# Designing an antibody Fv against a Pseudomonas DUF2513 protein

The starting design is an antibody Fv that rests against a DUF2513 domain-containing protein from Pseudomonas, using both its heavy chain (HC) and light chain (LC).

Target: MVRDKNFAKSILQFVEMHDQSRGVNTDMAKLALINYPAMGDSFNYHLDLLVGGGYLRREFTADHAQSFLLLTWTGHDLLETL

Starting design: VH: QVQLQQSDAELVKPGASVKISCKASGYILIYAADHWAKQKPEQGLEWIGYIDLYNGNTKYNEKFKGKATLTADKSSSTAYMQLNSLTSEDSAVYFCKRNFGFHWGQGTTLTVSS VL: DIQMTQSPASLSVSVGETVTITCRASENVDKKLAWYQQKQGKSPQLLVYAARSLLDGVPSRFSGSGSGTQYSLKINSLQSEDFGSYYCQHYAKYPPTFGGGTRLEIK

Modelled complex:
Amino acid sequence: MVRDKNFAKSILQFVEMHDQSRGVNTDMAKLALINYPAMGDSFNYHLDLLVGGGYLRREFTADHAQSFLLLTWTGHDLLETL
Amino acid sequence: QVQLQQSDAELVKPGASVKISCKASGYILIYAADHWAKQKPEQGLEWIGYIDLYNGNTKYNEKFKGKATLTADKSSSTAYMQLNSLTSEDSAVYFCKRNFGFHWGQGTTLTVSS
Amino acid sequence: DIQMTQSPASLSVSVGETVTITCRASENVDKKLAWYQQKQGKSPQLLVYAARSLLDGVPSRFSGSGSGTQYSLKINSLQSEDFGSYYCQHYAKYPPTFGGGTRLEIK
């Protein structure tokens, strides 16, 4: 997998634009940003990079069936440079 | 909010071609894809294919290969579907949609009549 | 292709009743399933994604459930504005096929 800064930007933009009181549902973000199922691997790869880098925080529901994405302070900073 | 506007209804003769447009306005993601679906009056929905507006890549349902051709103009955020060699079986309402299914166009009715 | 078998094909009910629509996939779709409502003469509107997640603004009387191959949309305390057609769609792989639809009519 190769890092695509434009795709990473699109993930950050989507989270910023659709953020609600508990963040953005991860499956909703994925659905909005992939055009076909095979892009799911690219979404997961970029999400892992953004979460691991501290640009997004992922919060799971108690039953672990869903997760929500929150844009961090440094995530906002990164989005401004991309 | 993305809003999708499709071109007007078409009445065409068998054997003709038609080009249906789908223009987006409002906030547009860099990675945007336009999906197309067919709905006949008494039948359900069929997925036709998509076009990635960023890079022009397409994917088609095998049933529609050769029938439908998808193109896009990303500078105007407009996608197009051309339907070729029209028959009465192509008479339907055609929808474009984006962001999976958050945003749908209003539909374009195609009538193929001799 | 994954076939989506939706039932019932039509249903006639009164306001205030509870309705359940089912959708069965021919193979596991792993909760990659959406529900749409379509009013006559209008475009479909997304209600539920990821099997059970309601889109913002959808009334809480709607709920989605299911896993694997078996999914349901439930409408509690049906309102007059809920009549129309309902479709499921999977997005687990190509092509992302739709169920045959359920026409919900007010008795």

Residues marked HC or LC belong to the binder, and all others to the target. Numbering runs sequentially along each chain, without an antibody scheme.

In CDR-H1, HC Y27 lies against M17, while HC Y31 hydrogen-bonds to D4 and touches N6 and F7. CDR-H3, LC Y49 and LC Y91 together cover the helical residues M28, L31 and A32. HC A33, HC Y50 and LC Y94 meet the loop from N35 to P37. Every structure and binding outcome here is a computational prediction, not a measurement.

Each mutant is built on and compared with the reference, the best design so far.

## Mutant 1

What do HC N99→S, HC F100→K and HC F102→Y do together?

Result: Predicted binding is weaker, and the starting design remains the reference. The original CDR-H3 residues cover M28, L31 and A32, whereas the mutant cannot be placed reliably. Added charge and polarity may suit this nonpolar patch poorly.

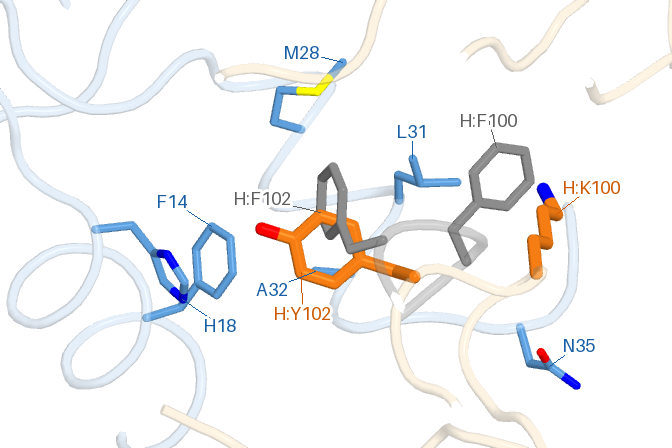
HC F102→Y and HC F100→K near M28, L31 and A32, with old side chains gray, new ones orange and target residues blue. Only one of the repeated predictions is pictured each time, with dashes for its possible hydrogen bonds; the text goes by what most predictions agree on, which may be fewer bonds.

## Mutant 2

How does the design respond to HC Y27→F, LC R52→T and LC S53→N?

Result: Predicted binding is about the same, so the reference stands. Although the pose shifts, HC F27 lies against M17 as the tyrosine does, suggesting that this contact needs no hydroxyl. LC position 52 still has no stable partner, and LC position 53 still only grazes Q66.

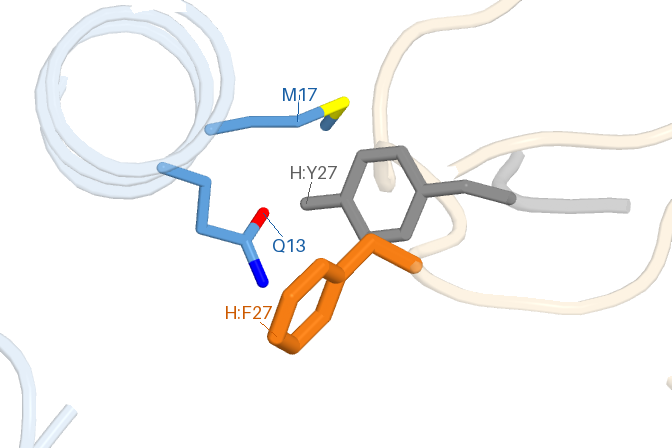
HC Y27→F beside Q13 and M17.

## Mutant 3

What does HC A32→N do alone?

Result: The substitution is computed to be roughly neutral and is not kept. The alanine brushes N35, while in the shifted pose the asparagine finds no lasting target partner for its amide.

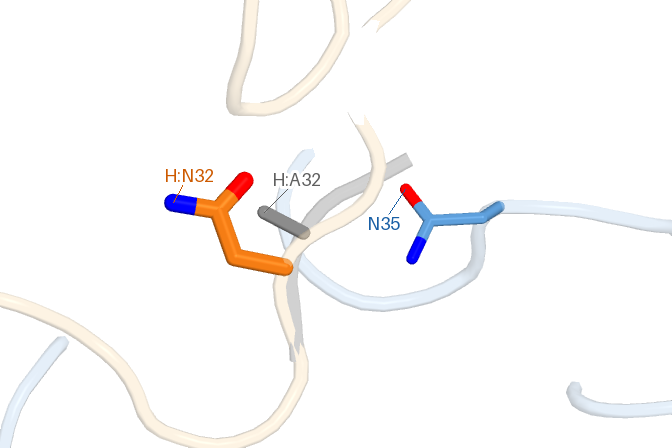
HC A32→N near N35.

## Mutant 4

What follows from HC I30→T, HC D52→E and LC S53→N?

Result: Predicted binding is stronger, and this mutant becomes the reference. HC I30 leans on K9, whereas HC T30 touches N6 and hydrogen-bonds to Q13 through both side chain and backbone. HC E52 turns a faint contact with N35 into a hydrogen bond, plausibly through its longer reach. LC N53 only skims N25, D27 and Q66. The new hydrogen bonds may explain the gain, but no substitution is isolated.

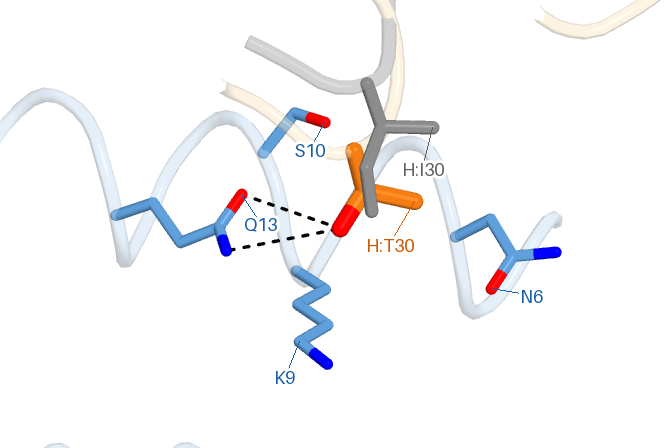
HC I30→T among N6, K9, S10 and Q13.

## Mutant 5

What happens when HC A32→N is paired with LC Y94→L?

Result: The pair is computed to be favorable and is carried forward. HC N32 has no stable target contact. LC L94 stays against Y36 but gives up the tyrosine's contact with P37 and its hydrogen bonds to the N35 and Y36 backbone. Elsewhere, the HC T30 backbone gains a hydrogen bond to S10. The contacts at the substituted positions do not explain the improvement.

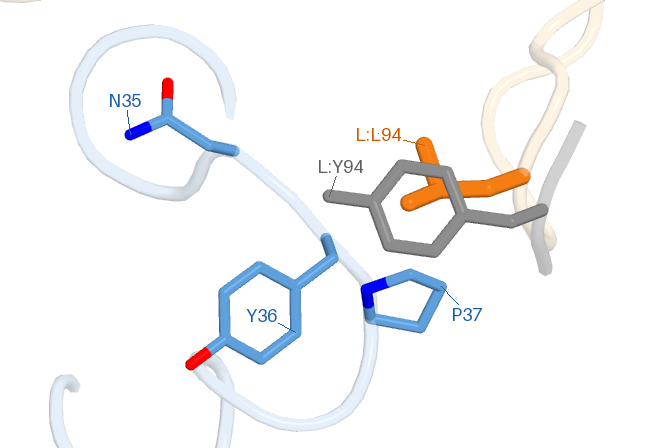
LC Y94→L beside N35, Y36 and P37.

## Mutant 6

How do HC T30→K, HC E52→Q and HC F102→T fare?

Result: Predicted binding is much weaker, and all are discarded. In the reference, HC T30 hydrogen-bonds to S10 and Q13, HC E52 bonds to N35, and HC F102 covers M28 and A32. The mutant has no dependable pose, so blaming the lost hydroxyl, charge or ring would be guesswork.

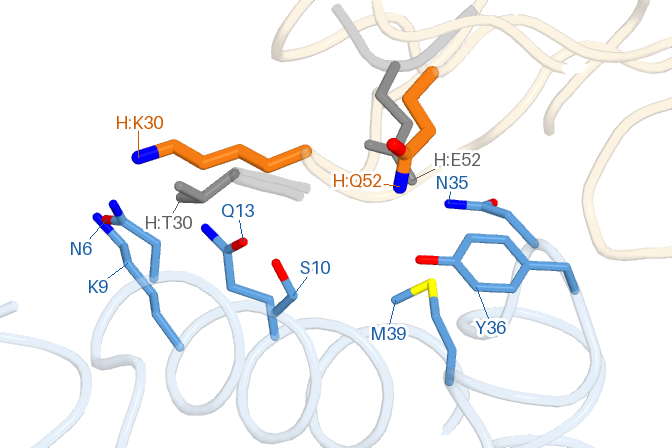
HC T30→K and HC E52→Q with N6, S10, Q13 and N35.

## Mutant 7

What is the effect of HC F100→I with LC D56→Q?

Result: The combination is computed to be unfavorable and is dropped. HC F100 rests on L31, but the isoleucine meets M17 instead, and LC Q56 keeps only a trace of the aspartate's contact with Q20. CDR-H1 gains packing at K9 and N35 while losing hydrogen bonds to E16 and S10, which suggests a less suitable seating overall.

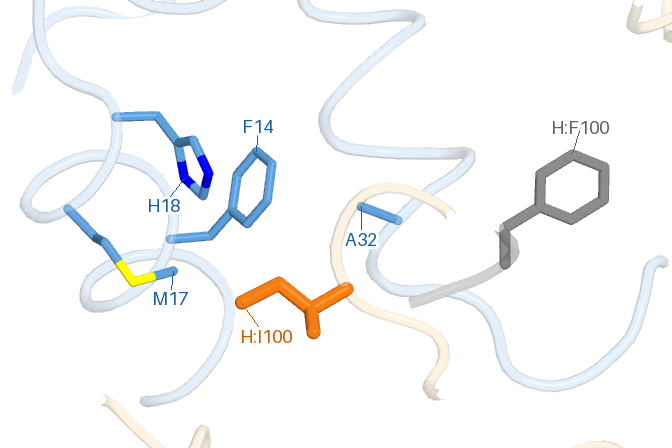
HC F100→I near F14, M17, H18 and A32, with the old binder laid onto the new pose.

## Mutant 8

What comes of HC L29→Y and LC Y49→M?

Result: Predicted binding is far weaker, leaving the reference unchanged. HC Y29 keeps the leucine's contacts with Q13, F14 and M17 and adds a hydrogen bond to H18. In the framework, LC M49 touches M28 and L31 but loses the tyrosine's hold on N25 and D27. Hydrogen bonds from HC H35 to N35 and LC N53 to Q66 also vanish, and these losses may outweigh the additions.

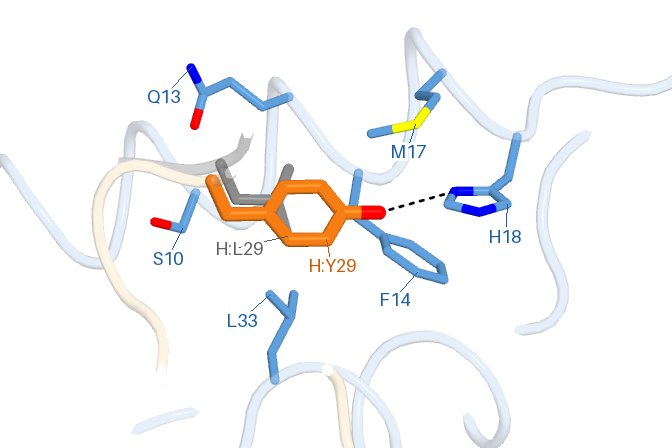
HC L29→Y among Q13, F14, M17 and H18.

## Mutant 9

What does HC F100→L do by itself?

Result: Predicted binding is stronger, and the leucine joins the reference. Where the phenylalanine touches L31, HC L100 nestles against I34, Y36 and P37 and forms a main-chain hydrogen bond with I34. HC H35 and HC N99 gain bonds to the backbone of N35 and A32 respectively, though CDR-H1 loses contacts with F14, E16 and M17. The smaller, still nonpolar side chain probably lets CDR-H3 settle closer to the target loop.

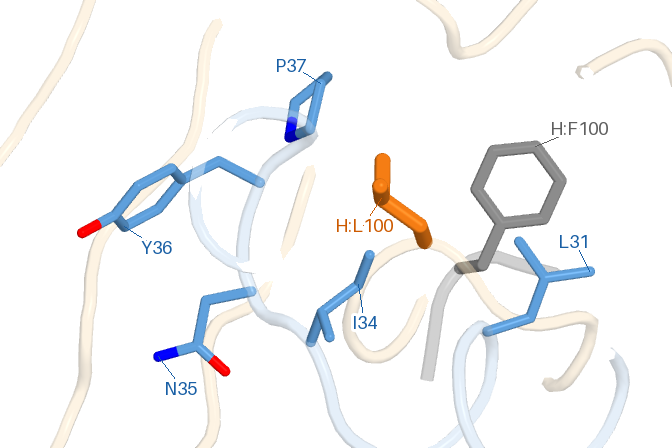
HC F100→L near L31, I34, Y36 and P37, with the old binder laid onto the new pose.

## Mutant 10

How do HC N32→Q and LC Y49→I affect the design?

Result: They are computed to be highly unfavorable, and neither is kept. HC position 32 grazes N35 either way. LC I49 retains D27 and M28 but loses the tyrosine's hydrogen bond to N25 and its packing against N25 and L31. That loss seems the likelier cause, despite a new bond from LC N53 to D27.

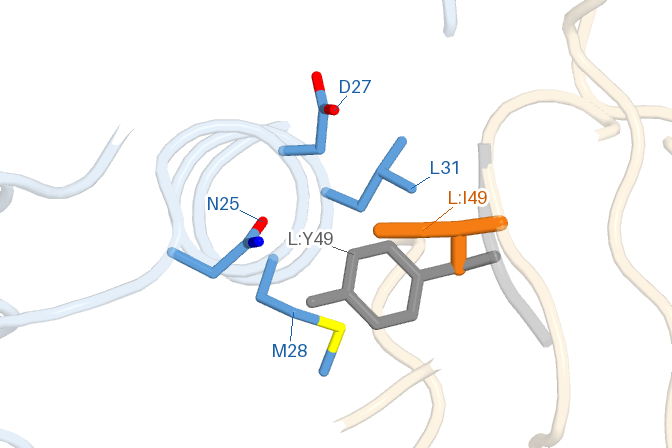
LC Y49→I beside N25, D27, M28 and L31.

## Mutant 11

What happens with LC K32→E and LC P96→L?

Result: Predicted binding strengthens, making this the new reference. Neither residue at LC position 32 holds a target contact, and LC L96 just reaches P37, where the proline has no stable partner. Elsewhere, HC L29 gains S10 and HC L100 gains L31. The direct contacts explain little, so altered charge or loop shape may act indirectly.

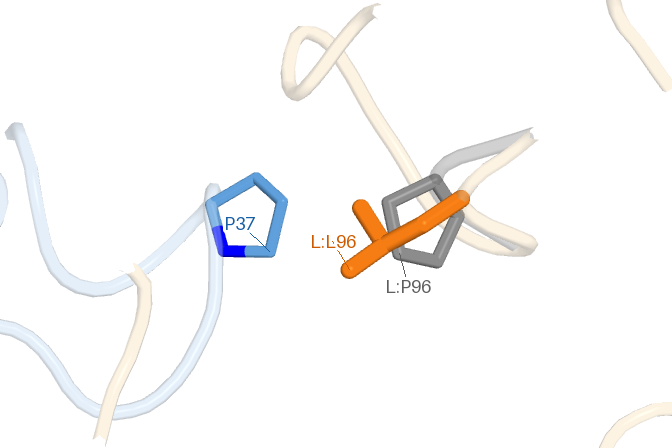
LC P96→L near P37.

## Mutant 12

What do HC A33→D and LC L96→G bring?

Result: Predicted binding is much weaker, so the reference holds. HC D33 replaces the alanine's packing against N35 with a hydrogen bond, and LC G96 loses the light touch on P37. The pose moves, and HC Y27 loses its bond to Q13. Burying a carboxylate or loosening CDR-L3 with glycine could each be costly.

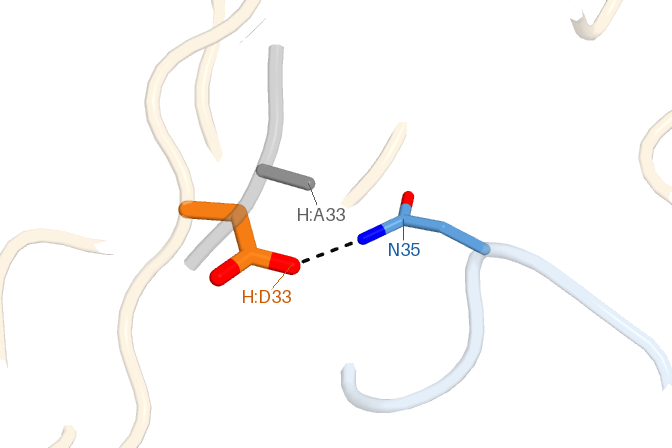
HC A33→D beside N35.

## Mutant 13

How does LC Y91→F with LC L96→R compare?

Result: This pair is computed to be unfavorable and is set aside. Either ring at LC position 91 rests on L31. LC R96 exchanges a faint P37 contact for packing against N35 and hydrogen bonds to the I34 and N35 backbone. However, HC A33 and HC H35 lose their N35 contacts, so the arginine may be competing with the heavy chain.

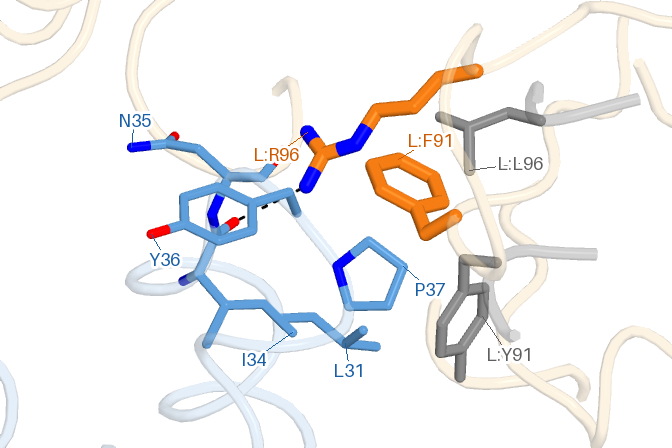
LC L96→R and LC Y91→F with L31, I34, N35 and P37.

## Mutant 14

What does LC Y49→Q do on its own?

Result: Predicted binding is far weaker, and the tyrosine stays. LC Y49 spans N25, D27, M28 and L31 and hydrogen-bonds to N25, while glutamine keeps only M28. This isolates the position and agrees with the methionine and isoleucine mutants: the site appears to need a broad ring, perhaps with its hydroxyl.

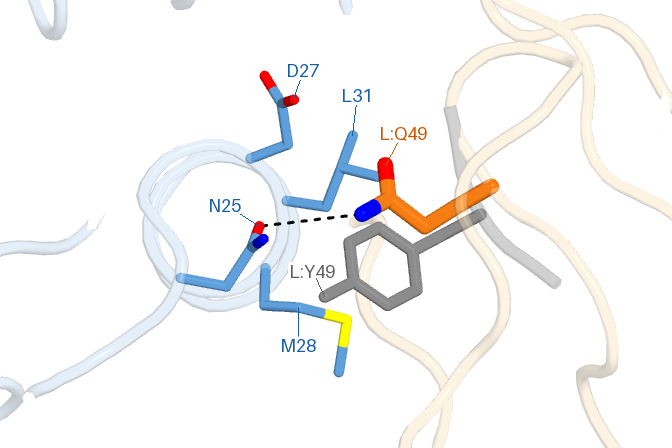
LC Y49→Q beside N25, D27, M28 and L31.

## Mutant 15

What follows from HC L100→V and LC K93→Y?

Result: Predicted binding is essentially unchanged, and the reference is retained. HC V100 keeps the leucine's packing against L31, I34 and Y36 and the main-chain bond to I34, but loses P37 and the bond to L31. LC position 93 skims P37 either way. Valine seems to preserve enough of the fit, so branching near the backbone is unlikely by itself to explain mutant 7.

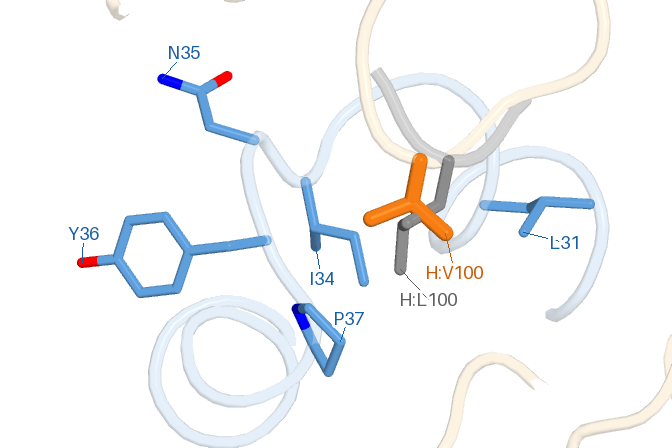
HC L100→V among L31, I34, Y36 and P37.

## The resulting design

Mutant 11 is the best design overall, with predicted binding far stronger than at the start and a confidently modelled interface. It carries HC I30→T, HC A32→N, HC D52→E, HC F100→L, LC K32→E, LC S53→N, LC Y94→L and LC P96→L.

Final design: VH: QVQLQQSDAELVKPGASVKISCKASGYILTYNADHWAKQKPEQGLEWIGYIELYNGNTKYNEKFKGKATLTADKSSSTAYMQLNSLTSEDSAVYFCKRNLGFHWGQGTTLTVSS VL: DIQMTQSPASLSVSVGETVTITCRASENVDKELAWYQQKQGKSPQLLVYAARNLLDGVPSRFSGSGSGTQYSLKINSLQSEDFGSYYCQHYAKLPLTFGGGTRLEIK

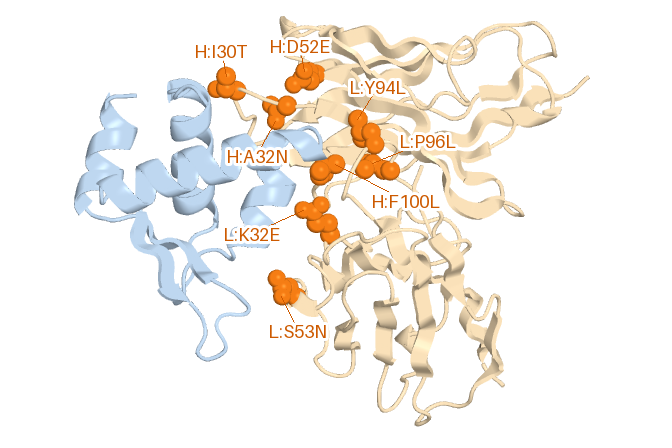
The final complex, with the target pale blue, the binder pale orange and side chains that differ from the start as orange spheres.

## What this target wants

The predictions most clearly favor tyrosine at LC position 49, spread over N25, D27, M28 and L31, and a compact aliphatic residue at HC position 100, where the binder's backbone pairs with L31 and I34. Leucine has the best support there, valine appears tolerated, and the mutant containing isoleucine fares worse.

With less certainty, they favor small, polar HC T30 near N6, and HC E52 hydrogen-bonding to N35 alongside HC A33 and HC H35. In the final model, aromatic HC Y27 covers Q13 and M17, HC Y31 covers D4, N6, F7 and M39, and HC F102 and LC Y91 meet M28 and L31 respectively. LC L94 rests on P37, while LC R52 and LC N53 give polar partners to D63 and D27.

Above all, the predictions disfavor losing the ring of LC Y49. Combined substitutions also argue against making CDR-H3 more polar, placing aspartate at HC position 33, or using glycine or arginine at LC position 96. An added hydrogen bond often fails to strengthen predicted binding when established contacts are lost with it.